Researcher: The target is a MarR-type helix-turn-helix protein. Its site is mostly helical, with adjoining loops.

Target sequence: MKMKTSPSTTSPIDTDRLADFVLFTQRSCILNLSSELSRGNISFPQFFLLAYLSSEDYLTMSDIAKKMGHSTAAATGLVDRLEKLSYVERVHAAEDRRKIMVRITQKGTELVARMRREIATNLSDVMSEMDEEEADTVDHANRALSGRSL

Starting minibinder, our first parent: PSKKEVLRRKAQTLLREAAERVKEDPGSERARRLFAVIVFVVRVNLGGNPDFTYGEVEEIIREAEEEVERAQ

Structure prediction before any mutation:
């Protein structure tokens, strides 16, 4: 399996490589590996949507509802809350100004980046304590679920 | 069965196996740590898969977390 991501130049070697490896399967939040999530400063659905938006330019409300497994009304509520916090904004689509799209703001991008660093640090600590059997179990699980054999 | 159903079953099996290790020794930090990392692996791989919604992934995880909680 081949990944197309660029290597990082500024973070701990193992955690950046692991993050790059995970980008093939897309990033998501880690419950209990982030102080923001543990303190309730941001909910897991909120972080998941922000992380997803950080990898996209724009999404329609329908795209968001589909990815979240929510009704359009529930997705609208989630977006409204994130917009109130200034983590996302509604914008017009470049090709069709009648279409309203959602994108992450700079404030939201900075939050995701901070949470990613915290998660990577805490994951590195966990991985550094694993014995060979644990590491093999994790590797097996990751390969079994990638959907791209090996 | 569909590719999605195969992946769902694989995730459920992996989580159940990790939960069993916790149930066999509830005081084991090693078992609890491994379970938490397997939850992370499931969340990342299925959450990044376009065929799965956030709600579906969290439901799979929640079922396994409830098993661990009942063993407490």
């Amino acid at each position: 399996m081949k990944m197309k991501t660029s290597p990082s130049t500024t973070s701990p070697i193992d955690t950046d490589r692991l993050a790059d490896f995970v980008l093939f399967t897309q990033r998501s939040c880690i419950l209990n590996l982030s102080s923001e999530l543990s303190r309730g400063n941001i909910s897991f659905p909120q972080f998941f949507l922000l992380a997803y938006l950080s990898s996209e330019d724009y999404l329609t409300m329908s795209d968001i509802a589909k990815k979240m497994g929510h009704s359009t009304a529930a997705a609208t509520g989630l977006v409204d809350r994130l917009e109130k916090l200034s983590y996302v904004e509604r914008v017009h689509a470049a090709e069709d100004r009648r279409k309203i799209m959602v994108r992450i703001t700079q404030k939201g991008t900075e939050l995701v980046a901070r949470m990613r660093r915290e998660i990577a640090t805490n994951l590195s600590d966990v991985m550094s304590e694993m014995d060979e059997e644990e590491a093999d179990t994790v590797d097996h699980a990751n390969r079994a679920l990638s959907g791209r054999s090996l | 069965p569909s590719k999605k159903e195969v992946l769902r079953r694989k995730a459920q099996t992996l989580l159940r196996e990790a939960a069993e290790r916790v149930k066999e020794d509830p005081g084991s930090e090693r078992a609890r740590r491994l379970f938490a990392v397997i939850v992370f692996v499931v969340r990342v791989n299925l959450g990044g898969n376009p065929d799965f919604t956030y709600g579906e992934v969290e439901e799979i995880i929640r079922e396994a977390e409830e098993e661990v909680e009942r063993a407490q």

Modeller: Every structure and binding effect here is predicted by computer, not measured. The binder has three helices, and all substitutions are on its chain.

Researcher: In F40Y/Y54P/E58D, F40 starts against target L123 and E58 has no steady partner. Y54, in helix 3, packs against target F44, P45, F48 and M68 and makes a backbone hydrogen bond with K67. Does predicted binding weaken or strengthen?

Modeller: It weakens greatly. The pose shifts and Y40 adds target C29 and L33, but P54 loses its partners. Proline lacks both an aromatic ring and a backbone NH, which probably matters.

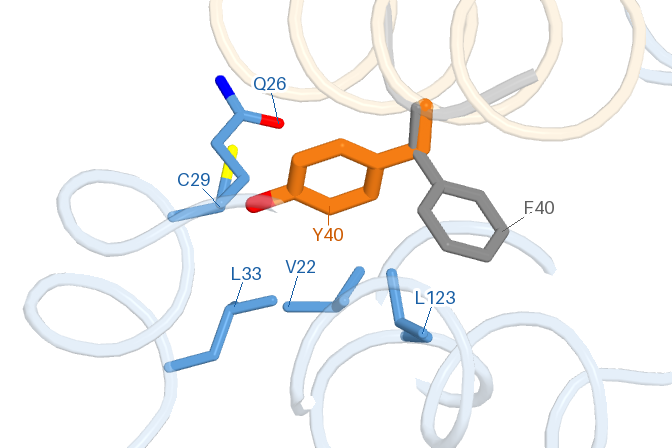
F40Y near target C29, L33 and L123, with the old binder overlaid on the new pose, the old side chain gray, the new orange and target residues blue. These views use one predicted model apiece and draw its polar contacts as dashes; the discussion ignores those that don't recur across predictions.

Researcher: Next is V6E/L34Q/V37E. V6 has no steady contact; in helix 2, L34 rests on target T137, and V37 on M130 and V138. Predicted gain, loss or wash?

Modeller: A large loss. Q34 only grazes the target, and E37 brings charge against hydrophobic residues, close to the like-charged target E134. That likely disfavors it. Binder R30 also loses its salt bridge to E134.

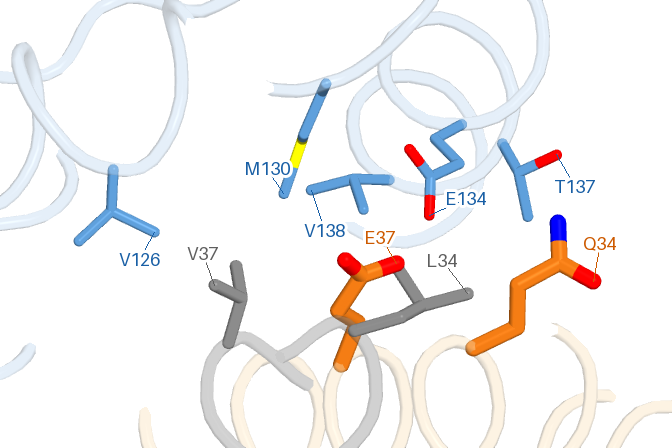
V37E and L34Q with target M130, E134, T137 and V138.

Researcher: I38V/Y54F trims I38, which touches target V138, and removes the hydroxyl from Y54, beside target F44 and P45. Can it out-bind the parent in the model?

Modeller: No, it falls short. V38 loses V138, while F54 keeps target F48, K67 and M68 but loses F44 and P45. Both side chains may be too short.

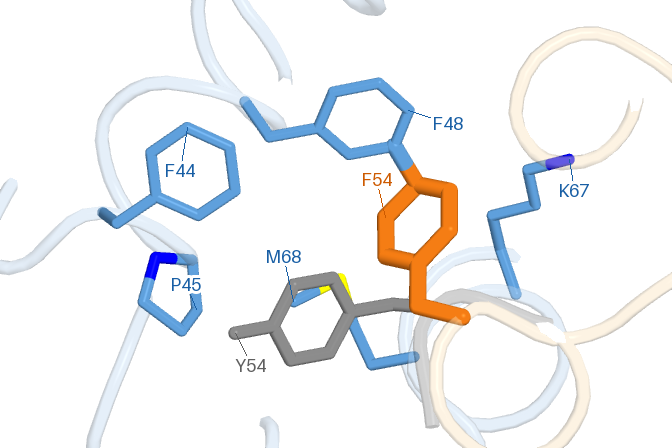
Y54F with target F44, P45, F48, K67 and M68.

Researcher: Judge G48H/F52E/E58M. G48 and the loop residue F52 brush target K67; E58 has no steady partner. Does predicted binding drop?

Modeller: Yes, steeply, and no reliable pose emerges. Replacing the glycine at the end of helix 2 might disturb the turn, but there are no new contacts to check.

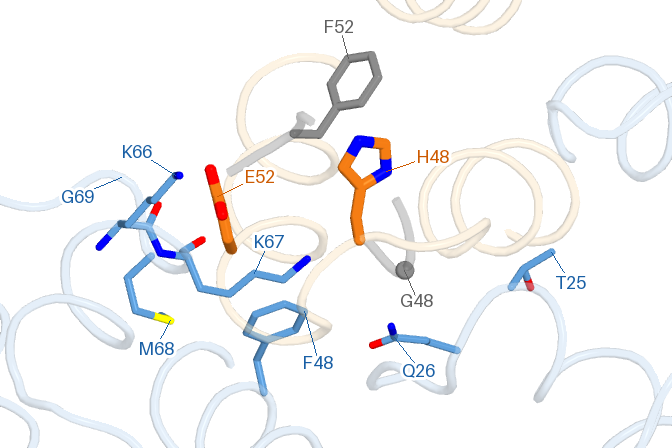
G48H and F52E overlaid on the parent's pose near target K66, K67 and M68.

Researcher: In V41A/N49T/F52L, V41 sits against target A141 and N142, while N49 and F52 graze K67. Is binding expected to weaken or strengthen?

Modeller: It weakens sharply, leaving the placement uncertain. Alanine might leave a gap against the target helix, though the loop substitutions could matter as much.

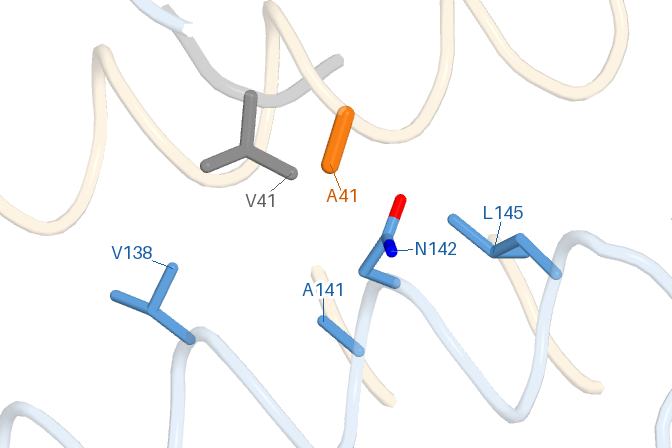
V41A with target V138, A141, N142 and L145.

Researcher: R30H/R43E replaces two helix 2 arginines. R30 forms salt bridges with target D131, E133 and E134; R43 lies against target F44. Computed gain, loss or wash?

Modeller: A heavy loss. H30 hydrogen-bonds to E134, and in the shifted pose E43 pairs with target R27. Short, mostly neutral histidine probably cannot replace arginine on that acidic patch.

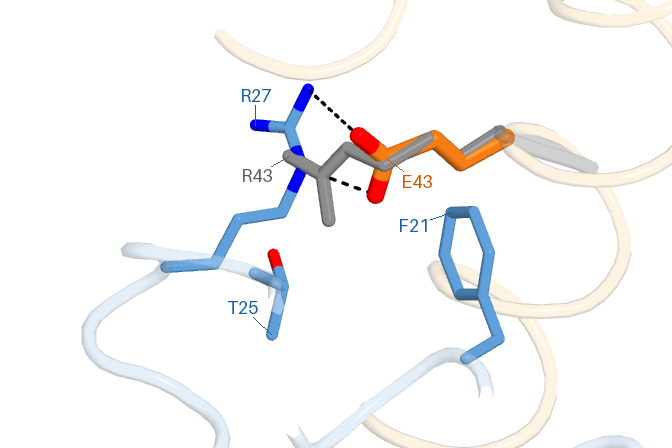
R43E with target F21, T25 and R27, the old binder overlaid on the new pose.

Researcher: R43K/N45F changes that neighbor of target F44 again, along with N45, which hydrogen-bonds to target N142 and touches L145. Is it predicted to beat the parent?

Modeller: No, it falls far short, with no dependable pose. Phenylalanine cannot make asparagine's side-chain hydrogen bond, a plausible cost, although lysine's share is unknown.

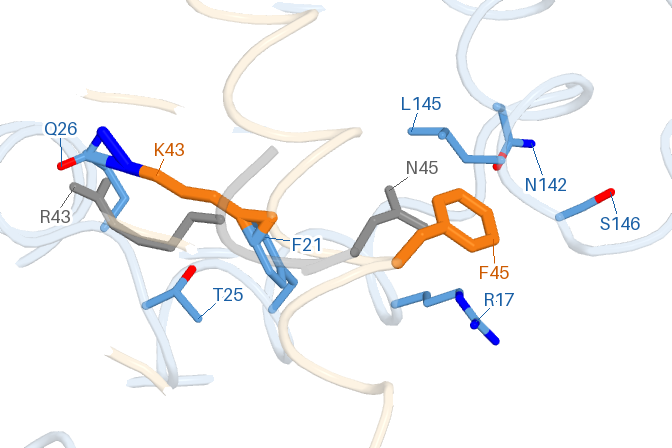
R43K and N45F with target F21, Q26, N142 and L145.

Researcher: Judge L7V/V44H/Y54L. L7, in helix 1, touches target L145; V44 has no steady contact; Y54 fills the patch around target F48. Does modelled binding drop?

Modeller: Yes, it drops. V7 scarcely reaches L145, and H44 only skims the target. L54, like phenylalanine earlier, keeps the backbone bond but loses target F44 and P45, suggesting tyrosine's reach matters.

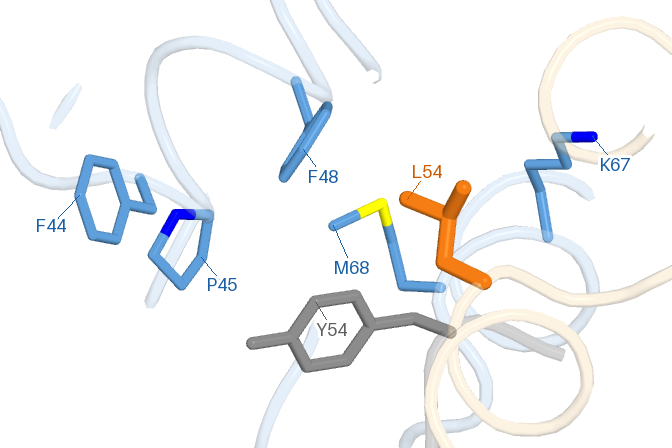
Y54L with target F44, P45, F48, K67 and M68.

Researcher: In F35Y/R43W, F35 has no steady partner and R43 rests on target F44. Does predicted binding weaken or strengthen?

Modeller: It strengthens, and this becomes the parent. W43 packs against target F44 and F48; its broad ring likely suits that aromatic surface. Y35 makes no steady contact, and the shifted pose brings binder K10 onto target A144. Neither substitution is tested alone.

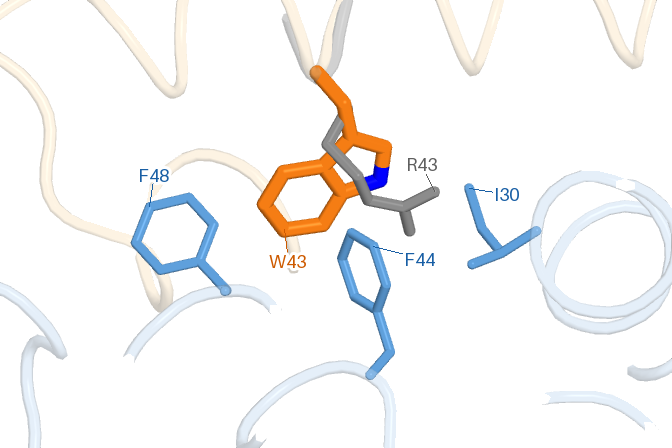
R43W with target I30, F44 and F48, the old binder overlaid on the new pose.

Researcher: Next is V37K/N49H/G55E. V37 now touches target L123, M130 and V138, N49 grazes K67, and G55 bonds backbone to backbone with M68. Predicted gain, loss or wash?

Modeller: A large loss, without a trustworthy pose. Both charges have now appeared at binder position 37 in losing variants, consistent with a need for a nonpolar side chain.

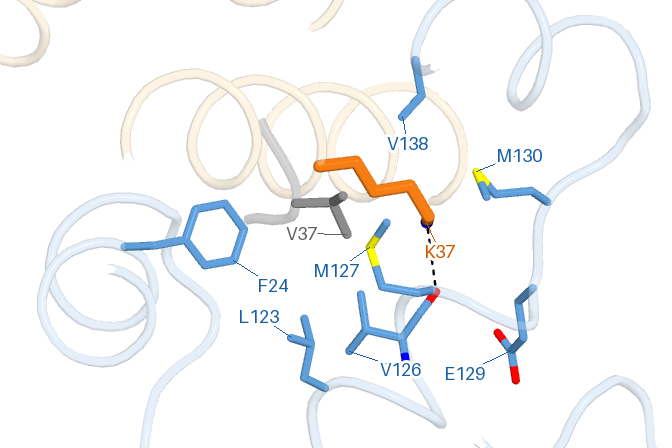
V37K with target L123, V126, M130 and V138.

Researcher: In L14M/L46D/E58R, L14 packs against target A141 and L145, L46 also meets L145, and E58 brushes Q26. Can it out-bind the parent computationally?

Modeller: No, it falls well short and has no convincing placement. Aspartate beside the greasy target L145 is one suspect, but the substitutions cannot be separated.

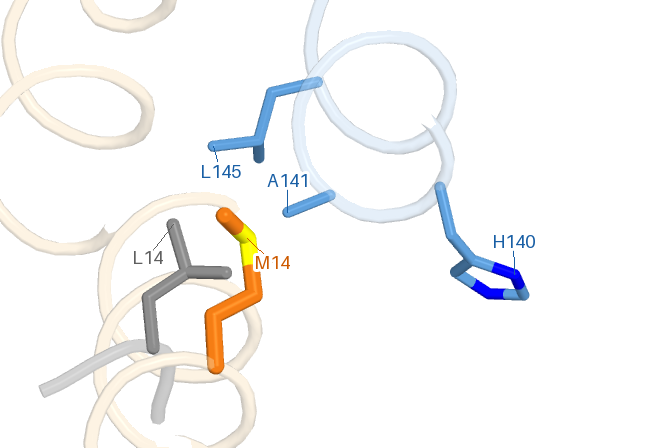
L14M with target H140, A141 and L145.

Researcher: Judge K10R/Y35F/E69R. K10 touches target A144, Y35 has no steady partner, and E69 grazes target L18. Does expected binding drop?

Modeller: Yes, it drops. R10 hydrogen-bonds to the A144 backbone and R69 meets target L23, but the pose shifts. Binder R30 loses its bridge to target E133, and binder L46 leaves L145. The contacts give no clear cause.

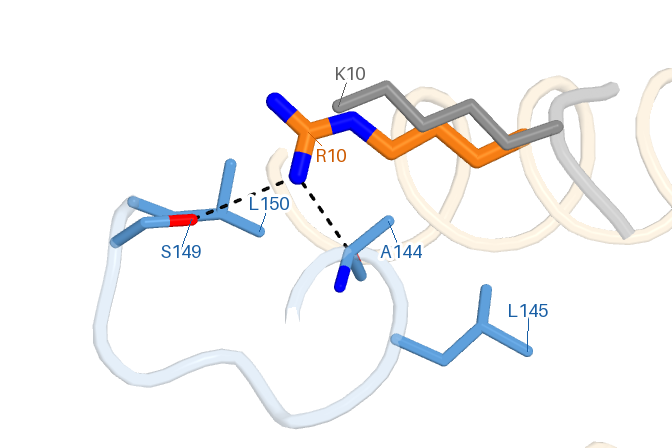
K10R with target A144, L145, S149 and L150.

Researcher: In V44R/T53S/E69R, V44 has no steady contact, the loop residue T53 lies against target K67 and G69, and E69 skims L18. Does predicted binding weaken or strengthen?

Modeller: It strengthens, so all three substitutions carry forward. Neither arginine finds a steady partner, S53 only brushes target K66 through G69, and binder L46 loses target L145. The contacts don't explain this gain.

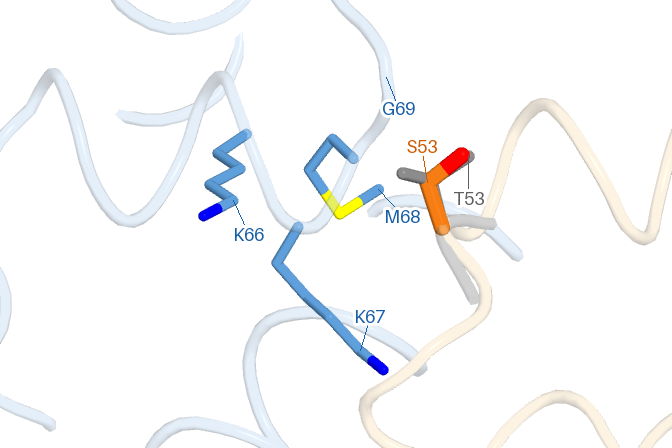
T53S with target K66, K67, M68 and G69.

Researcher: In V22L/V41H/G48D, V41 packs against target A141 and N142, while V22 and G48 lack steady partners. Modelled gain, loss or wash?

Modeller: A severe loss. In a shifted pose, H41 trades those partners for target V138, and binder Y54 leaves target F44. With the earlier alanine, this suggests that position 41 favors valine's size, though neither was changed alone.

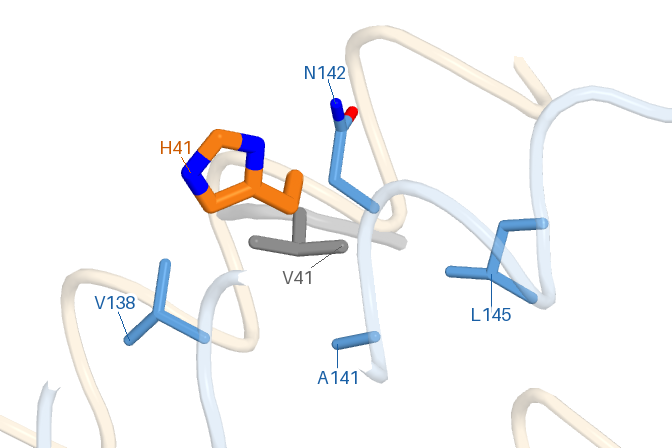
V41H with target V138, A141, N142 and L145.

Researcher: In A11L/R44V/E65R, A11 sits against target L145, R44 has no steady contact, and E65 grazes target F24. Is it expected to out-bind the parent?

Modeller: No, it falls far behind, and its pose is unreliable. Leucine may crowd a spot where alanine fits, but the variant also removes the recently gained R44.

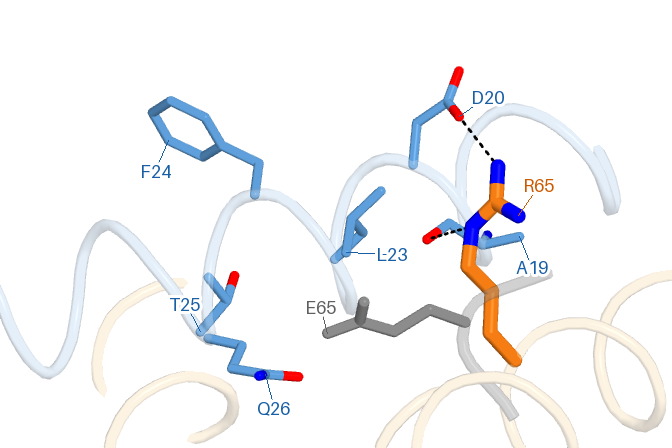
E65R with target D20, L23 and F24.

Researcher: Judge L14F/A36G/G55R. L14 touches target A141 and L145, A36 touches C29, and G55 shares a backbone bond with M68. Does predicted binding drop?

Modeller: No, it climbs, making this the parent. F14 extends onto target H140 and A144, while R55 keeps the backbone bond and adds G69. G36 barely reaches C29, and binder R33 loses its bridge to target E134. The broader packing plausibly outweighs such losses, though the credit is shared.

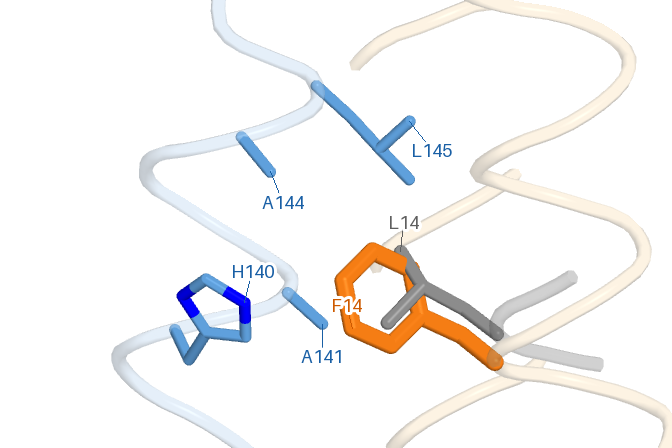
L14F with target H140, A141, A144 and L145.

Researcher: In V42F/R44W, V42 now just brushes target L145, and R44 skims R148, S149 and L150. Does computed binding weaken or strengthen?

Modeller: It weakens greatly. F42 packs against L145, but binder A11 and F14 both lose it, and W44 only grazes target R116. The new phenylalanine may displace helix 1 from that shared leucine.

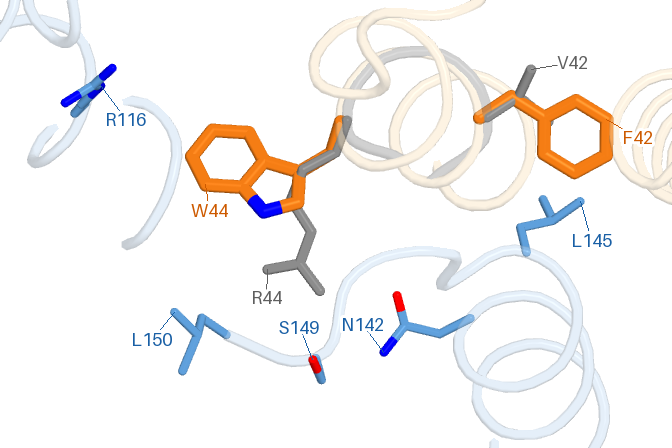
R44W and V42F with target R116, N142, L145 and L150.

Researcher: Which design is best overall?

Modeller: The one carrying L14F/F35Y/A36G/R43W/V44R/T53S/G55R/E69R. It is predicted to bind far better than the start, with a confidently modelled interface.

Final sequence: PSKKEVLRRKAQTFLREAAERVKEDPGSERARRLYGVIVFVVWRNLGGNPDFSYREVEEIIREAEEEVRRAQ

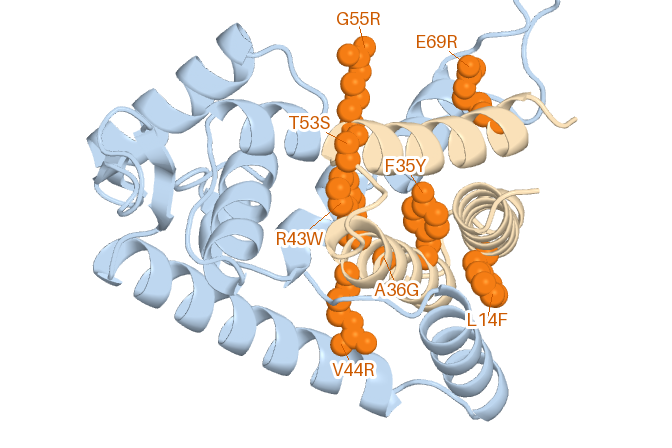
The final complex, target pale blue and binder pale orange, with side chains that differ from the start as orange spheres.

Researcher: What does this target want from a binder?

Modeller: The predictions favor aromatics on two surfaces: binder Y54 and W43 against target F44 and F48, and binder F14 along target H140, A141, A144 and L145. Binder L7 and A11 also cover L145. Helix 2 supplies a nonpolar face, with V37, I38, F40 and V41 meeting target L123, M130, V138 and A141.

Polar contacts complete the fit. Binder R21, R30 and R33 pair with the target's acidic stretch from E129 to E134, binder N45 hydrogen-bonds to target N142, and the backbone around the binder's loop bonds to target K67 and M68.

Since substitutions came in groups, the cautions are inferences. The predictions favor avoiding charge at binder positions 37 and 46, shorter side chains at 38 and 54, extra bulk at 11 and 42, and replacement of R30, V41, N45 or G48.